User: The target is cis-2,3-dihydrobiphenyl-2,3-diol dehydrogenase from Gammaproteobacteria.

Target sequence: MSALESKVAFVSGGADGIGLAVVERFIQEGARVAVLDINQEKLAALQVQHPERVCTVCGDVTSYEDNQKVVELAVQRFGRLDTFVGNAAIFDYFAPLSRIQSEQLASSFDRLFRVNVLGYMNGVKASLDALKASQGNIVLTVSNSGFYPGGGGILYVTSKHAVVGLIKQLAYELAPDIRVNGVSPGATDTEMKSVEGVSRKSQPLNHIDGFHEKAAQAVPLKRIAAPADHTSLYVLLASNEQSPMTTGCVIHSDGGWIAR

Starting nanobody, numbered sequentially: QVQLVESGGGLVQAGGSLRLSCVVSGSDGVIIQSGWYRQAPGKQRELVAAILLFLPDEYVDSVKGRFTISKDNAKKTVYLQMNSLKPEDTADYFCNLKLWTPGGGNVWGQGTQVTVSS

Backbone model:
Amino acid sequence: MSALESKVAFVSGGADGIGLAVVERFIQEGARVAVLDINQEKLAALQVQHPERVCTVCGDVTSYEDNQKVVELAVQRFGRLDTFVGNAAIFDYFAPLSRIQSEQLASSFDRLFRVNVLGYMNGVKASLDALKASQGNIVLTVSNSGFYPGGGGILYVTSKHAVVGLIKQLAYELAPDIRVNGVSPGATDTEMKSVEGVSRKSQPLNHIDGFHEKAAQAVPLKRIAAPADHTSLYVLLASNEQSPMTTGCVIHSDGGWIAR
Amino acid sequence: QVQLVESGGGLVQAGGSLRLSCVVSGSDGVIIQSGWYRQAPGKQRELVAAILLFLPDEYVDSVKGRFTISKDNAKKTVYLQMNSLKPEDTADYFCNLKLWTPGGGNVWGQGTQVTVSS
Repeated sequence: MSALESKVAFVSGGADGIGLAVVERFIQEGARVAVLDINQEKLAALQVQHPERVCTVCGDVTSYEDNQKVVELAVQRFGRLDTFVGNAAIFDYFAPLSRIQSEQLASSFDRLFRVNVLGYMNGVKASLDALKASQGNIVLTVSNSGFYPGGGGILYVTSKHAVVGLIKQLAYELAPDIRVNGVSPGATDTEMKSVEGVSRKSQPLNHIDGFHEKAAQAVPLKRIAAPADHTSLYVLLASNEQSPMTTGCVIHSDGGWIAR
Repeated sequence: QVQLVESGGGLVQAGGSLRLSCVVSGSDGVIIQSGWYRQAPGKQRELVAAILLFLPDEYVDSVKGRFTISKDNAKKTVYLQMNSLKPEDTADYFCNLKLWTPGGGNVWGQGTQVTVSS
């Protein structure tokens, strides 16, 4: 309950899903958190729930300026920045390459990669000076799709593989000042967002009959994760005291998905 | 183990109709695509029609307006209704499921022969 006492984190995509669970867990560990998310209503609810420990910016991770605003607010309100958590992502609903219309391929690629890859770069770049001043660290949400096919479509899978490359390169560049690691979740009980221009049926994934039971059977530990099931790994990686020799690493939290 | 058993193939005259059935047995997990493929002698296997979990149904251009893919979740069966059949539709027809599993699961049936005579 004190692994992050007096630490300050910036969490992108922190108003929902795994990001929200990370925000809540970091607060429980003694941190203060600045949150960037596109959903103004959920940010307002989060601010009311944590009036002294959270500050928020409604914005888009694809905007460098919005990332700058969050970092500036964190430093102005809380005096420092110790951790950047990149978490915002969108999903392509298993769209294979052959099903993406040729005239929409470039725009679908641009939208998804700007969120899933450029968004992380924006958050890191905006945070660099403050993180160096605090000898801080970076934790990026990956996915089992960053290592293997089958957890998404062509755009999602390739974007998550790119994030693995990003983690490795940033860890190399930012050593010894800043550690850079990732967490790779598997199937998690959250609502999914879509890529603009990818048409989908009206029913969300978690409303499909028997989805949770069927998804659990695909995972060796035989359960779908709740968002909170991943948060201890983010705490571990965000703590310089608990993970001082860990950089360039991705920890799998996928119930054994990739264990063959 | 997921197994697929196709039925409904046979000989039919041009302009006729057939309905192919694919019964899914075993633990299928989460199916992200259900499909029918076909392979004519000496040709590569090609997609005919697919039901995708989140995306609109797909059809190869040569069958649009003539073939309809559907499924019955209670019977765990995927159907291909083939109307206005042409000799060019002659092929082995295979049922396929793509599963949400590590490495991208693919399951195939053994096929059912469709012959369209002129």

All structures and outcomes here are computed predictions, not laboratory measurements.

The first mutant is Gly29→Phe + Trp100→Tyr + Thr101→Arg. In the binder's CDR3, Trp100 lies against target Phe94, Gly151, Ala187, Ala215 and Trp257, and Thr101 grazes Pro149 and Trp257. Gly29, in CDR1, brushes target Lys214. What happens?

Model: It underperforms the start in silico and cannot be placed reliably on the target. A bulky ring may not fit where glycine was, but any of the changes could be responsible.

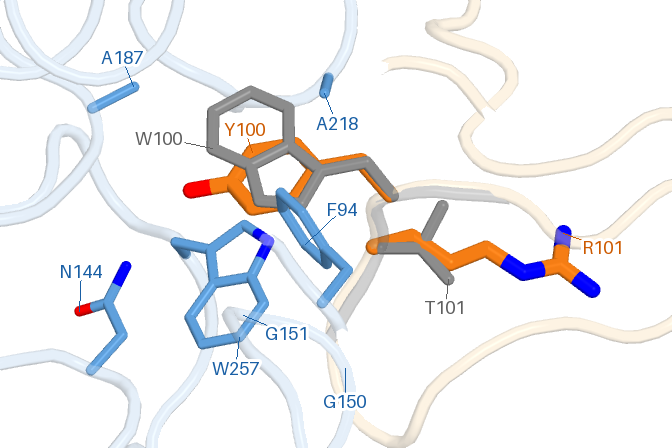
Trp100→Tyr and Thr101→Arg near target Phe94, Gly151 and Trp257, with old side chains gray, new ones orange and target residues blue. Here and below, any dashes link polar atoms that lie close in one sampled model; the text goes by what most predictions agree on, which may be fewer bonds.

User: What about Ile32→Val + Thr101→Asn, again from the start? Ile32, in CDR1, rests on target Phe94, while Thr101 has only its light contacts.

Model: This pair is expected to hurt, and its binding mode is uncertain. Valine is a carbon shorter and may reach the Phe94 ring less well.

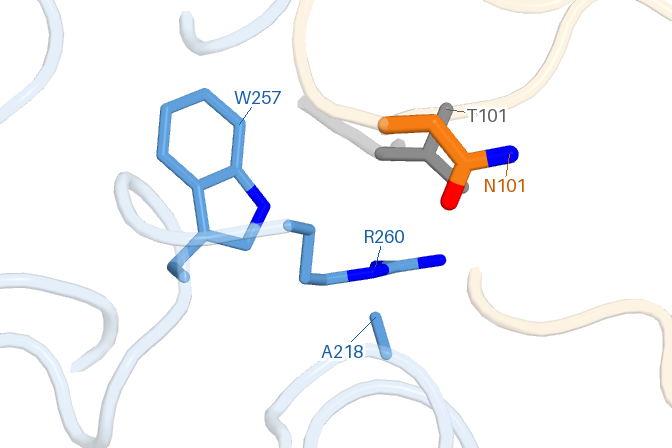
Thr101→Asn with target Ala218, Trp257 and Arg260.

User: Next is Gly29→Asp + Ile51→Trp. Gly29 skims target Lys214, and Ile51, in CDR2, skims Lys201.

Model: The mutant underperforms in silico. With no dependable placement, nothing shows aspartate pairing with the lysine. Losing glycine's flexibility or crowding CDR2 with tryptophan might be the cost.

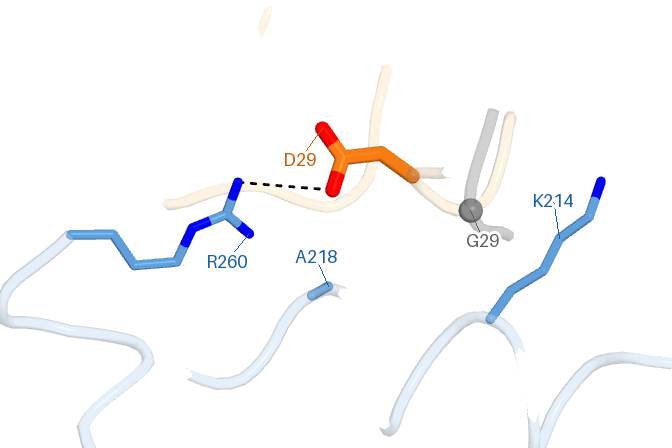
Gly29→Asp with target Lys214, Ala218 and Arg260.

User: And Leu55→Glu + Pro102→Phe? Leu55, in CDR2, sits against target Ala95, and Pro102, in CDR3, against Trp257.

Model: These are expected to hurt, leaving the complex poorly defined. Glutamate brings charge to a nonpolar contact, and removing proline may loosen CDR3; either could matter.

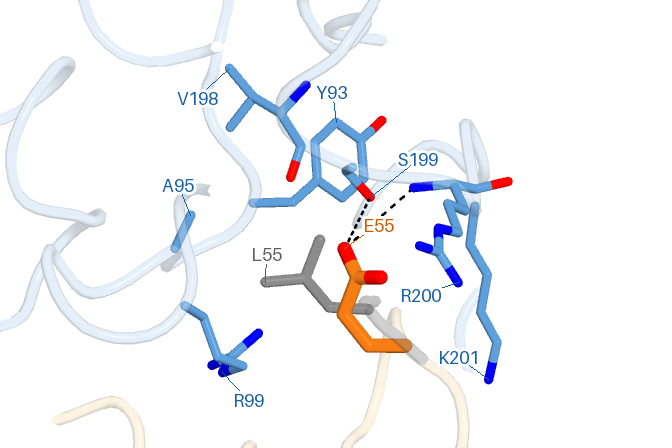
Leu55→Glu with target Tyr93, Ala95, Arg99 and Lys201.

User: How does Asp28→Ser + Pro56→Phe fare? Asp28, in CDR1, just reaches target Lys214, and Pro56, in CDR2, just reaches Ser199.

Model: In silico it underperforms, without a trustworthy docking. Such faint contacts explain little, though proline may help shape CDR2.

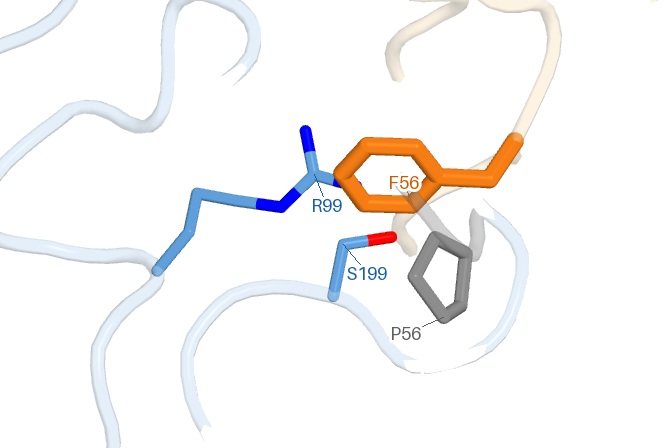
Pro56→Phe with target Arg99 and Ser199.

User: Consider Leu53→Val + Pro56→Ser, both in CDR2. Leu53 leans on target Ile208, and Pro56 is at the edge of Ser199.

Model: The combination is expected to hurt, and the start remains the running best. The binder's position is unresolved. Shortening a hydrophobic contact could contribute, as could losing the proline again.

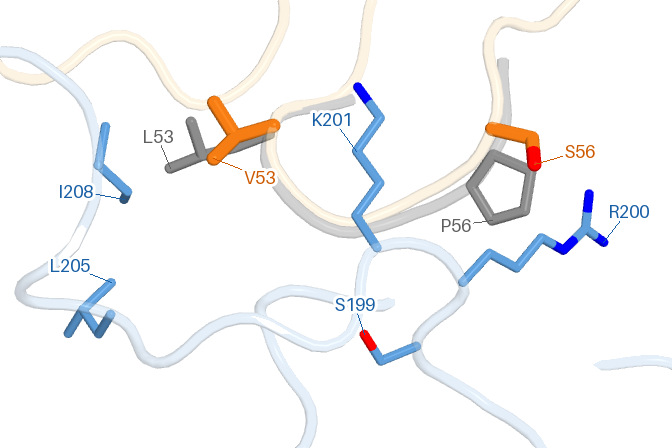
Leu53→Val and Pro56→Ser with target Ser199, Lys201, Leu205 and Ile208.

User: What about Asp28→Asn + Leu52→Asp? Asp28 brushes target Lys214, and Leu52, in CDR2, makes a backbone hydrogen bond to Lys201.

Model: This one outperforms the start in silico and becomes the running best. Asp52 keeps that hydrogen bond and adds a salt bridge to target Arg99. Asn28 now grazes Gln217, which gains a hydrogen bond from the binder's Gly29 backbone. A carboxylate plausibly suits this positively charged patch better than leucine, though the CDR1 change may share the credit.

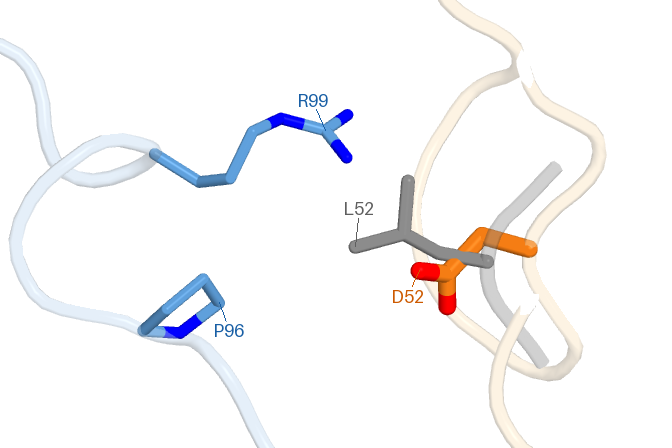
Leu52→Asp with target Pro96 and Arg99.

User: From that design, take Trp100→Gly + Pro102→Met. Trp100 still meets target Phe94, Gly151, Ala187, Ala215 and Trp257, and Pro102 lies against Trp257 and Arg260.

Model: It underperforms the running best by a wide margin in silico, with no reliable arrangement. Glycine probably leaves a gap between the target's aromatic rings, and methionine lacks proline's rigidity.

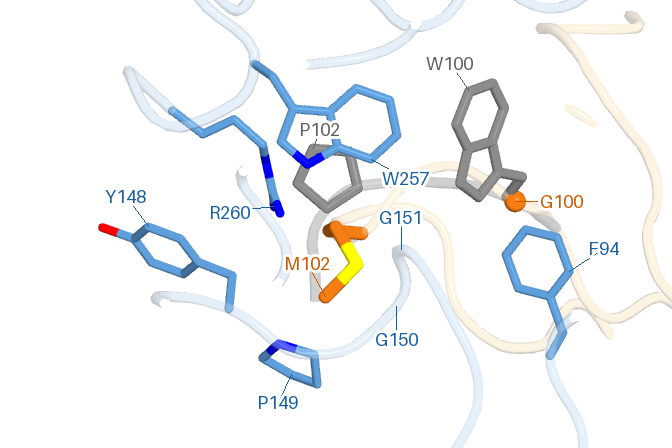
Trp100→Gly and Pro102→Met, laid onto the earlier design's pose, with target Phe94, Trp257 and Arg260.

User: And Ile32→Val + Thr101→Pro? Ile32 contacts target Phe94, while Thr101 lightly meets Pro149, Gly150 and Trp257.

Model: They are expected to hurt badly, and the docking is again uncertain. Proline may distort CDR3 here. Valine at 32 has now appeared in two poorer mutants, but never alone.

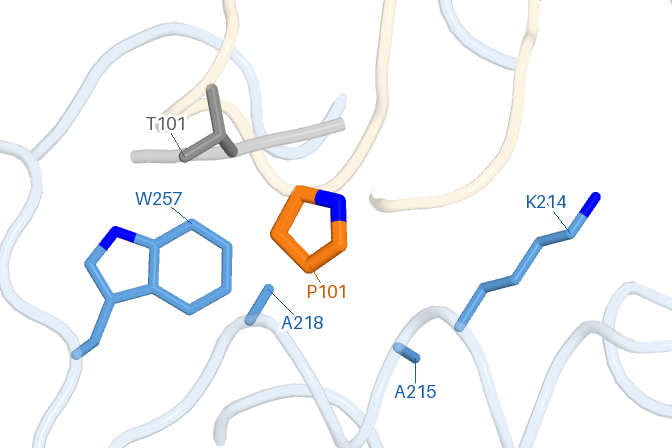
Thr101→Pro with target Lys214, Ala215, Ala218 and Trp257.

User: Next comes Trp100→Lys + Pro102→Val. Trp100 spans the surface including target Phe94 and Trp257, and Pro102 adjoins Trp257 and Arg260.

Model: In silico this underperforms heavily and finds no convincing position. A charged, flexible lysine is probably a poor substitute for a ring on this largely nonpolar surface, although the proline is lost too.

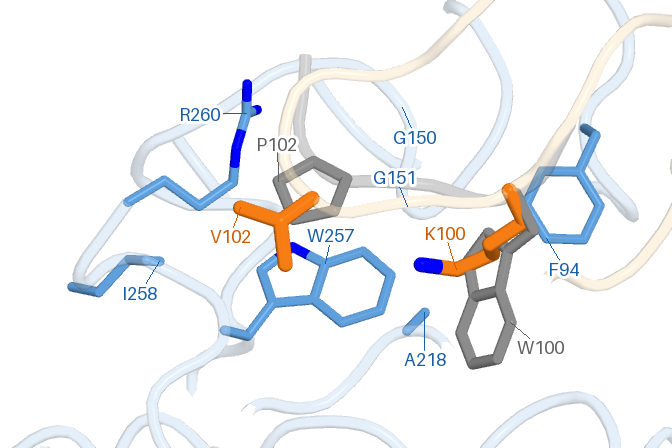
Trp100→Lys and Pro102→Val, laid onto the earlier design's pose, with target Phe94, Gly151, Trp257 and Arg260.

User: What of Ile32→Met + Leu55→Trp + Glu58→Asp? Ile32 touches target Phe94, Leu55 touches Ala95 and Arg99, and Glu58, in CDR2, presses against Arg99 in a salt bridge.

Model: The set is expected to hurt, so the running best stands. Met32 keeps the Phe94 contact. Trp55 retains its neighbours, adds Val198 and Ser199, and hydrogen-bonds to the Tyr93 backbone. The shorter Asp58, however, hardly reaches Arg99. Losing that salt bridge may outweigh the added contacts.

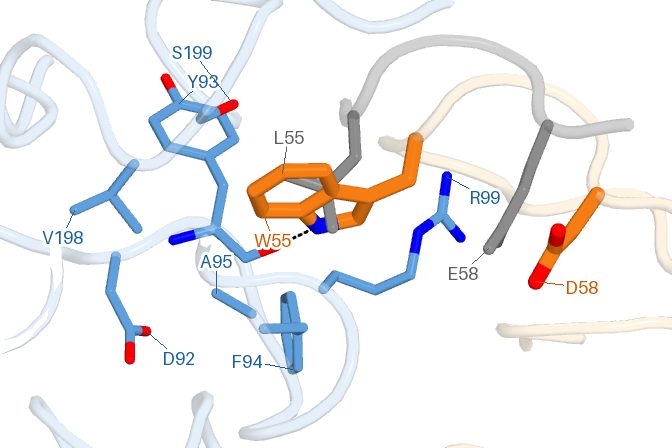
Leu55→Trp and Glu58→Asp with target Tyr93, Ala95, Arg99, Val198 and Ser199.

User: How about Ile32→Leu + Lys98→Arg + Trp100→Tyr? Ile32 rests on target Phe94, Lys98 in CDR3 has no lasting contact, and Trp100 covers Phe94, Gly151, Ala187, Ala215 and Trp257.

Model: The mutant outperforms the running best in silico and replaces it. Leu32 stays on Phe94, and Arg98 brushes Phe94 and Pro96. Tyr100 holds Phe94, Ala215 and Trp257 but gives up Gly151 and Ala187. The contacts don't clearly explain the gain. A smaller ring appears sufficient, so tyrosine may not have been the first mutant's problem.

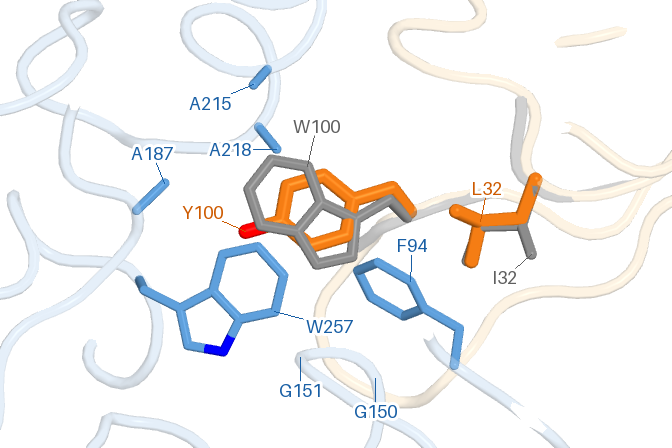
Trp100→Tyr and Ile32→Leu with target Phe94, Ala215 and Trp257.

User: Building on that, what does Ala50→Ile + Thr101→Arg do? Ala50, at the start of CDR2, has no persistent contact, and Thr101 skims target Pro149, Gly150 and Trp257.

Model: It is expected to help greatly and becomes the running best. Ile50 settles against target Arg99. Arg101 keeps the light contacts and also grazes Ala218, which binder Pro102 now rests on. Binder Phe54 loses its backbone hydrogen bond to Lys201 and its contact with Leu205. Isoleucine may fill space beside the aliphatic stem of Arg99 while CDR3 seats more closely. Arg101 was also in the first mutant, so any benefit from it may depend on its surroundings.

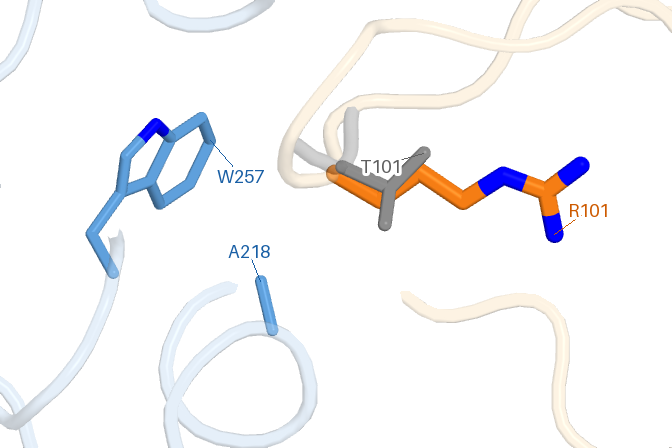
Thr101→Arg with target Ala218 and Trp257.

User: And Tyr100→Leu + Arg101→Leu? Tyr100 now lies against target Phe94, Ala215, Ala218 and Trp257, and Arg101 brushes Pro149, Gly150, Ala218 and Trp257.

Model: This underperforms sharply in silico. Leu100 keeps only Phe94 and Trp257, and Leu101 makes no stable contact. Binder Phe54 regains its hydrogen bond to Lys201, but Ser27 and Gly29 lose theirs to Gln217, and Pro102 leaves Tyr148. Leucine may be too short to span the site as a ring does, letting neighbouring loops shift, though losing arginine could also count.

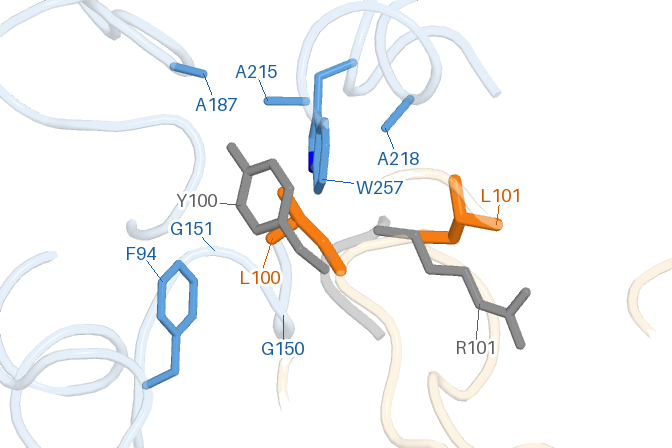
Tyr100→Leu and Arg101→Leu with target Phe94, Ala215, Ala218 and Trp257.

User: Which design is best overall?

Model: The one carrying Asp28→Asn + Ile32→Leu + Ala50→Ile + Leu52→Asp + Lys98→Arg + Trp100→Tyr + Thr101→Arg. It far outperforms the start in silico, with a confidently modelled interface.

Its sequence: QVQLVESGGGLVQAGGSLRLSCVVSGSNGVILQSGWYRQAPGKQRELVAIIDLFLPDEYVDSVKGRFTISKDNAKKTVYLQMNSLKPEDTADYFCNLRLYRPGGGNVWGQGTQVTVSS

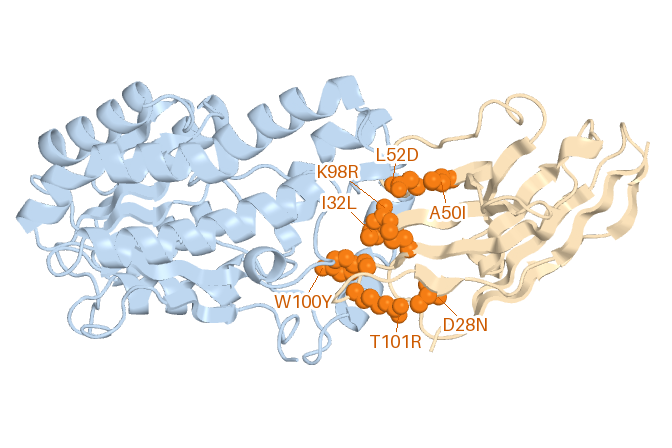
The whole final complex, target pale blue and binder pale orange, with side chains that differ from the start as orange spheres.

User: What does this target want from a binder?

Model: The predictions favor hydrophobic cover around target Phe94 and Trp257. An aromatic ring at binder position 100 touches both, with Leu32 and Phe54 also on Phe94, and Pro102 against Tyr148, Ala218 and Trp257. Arg98 hydrogen-bonds to the Phe94 backbone, and Gly103 to the Pro149 backbone.

At target Arg99 they favor acids that reach it, binder Asp52 and Glu58, with nonpolar Ile50 alongside. Binder Val30 and Leu53 cover target Phe211, Leu55 covers Ala95, and Ser27 and Gly29 hydrogen-bond to Gln217.

They disfavor a non-aromatic residue at 100, shortening Ile32 to valine or Glu58 to aspartate, and replacing Gly29, Pro56 or Pro102. Since every mutant combines changes, each of these preferences is an inference.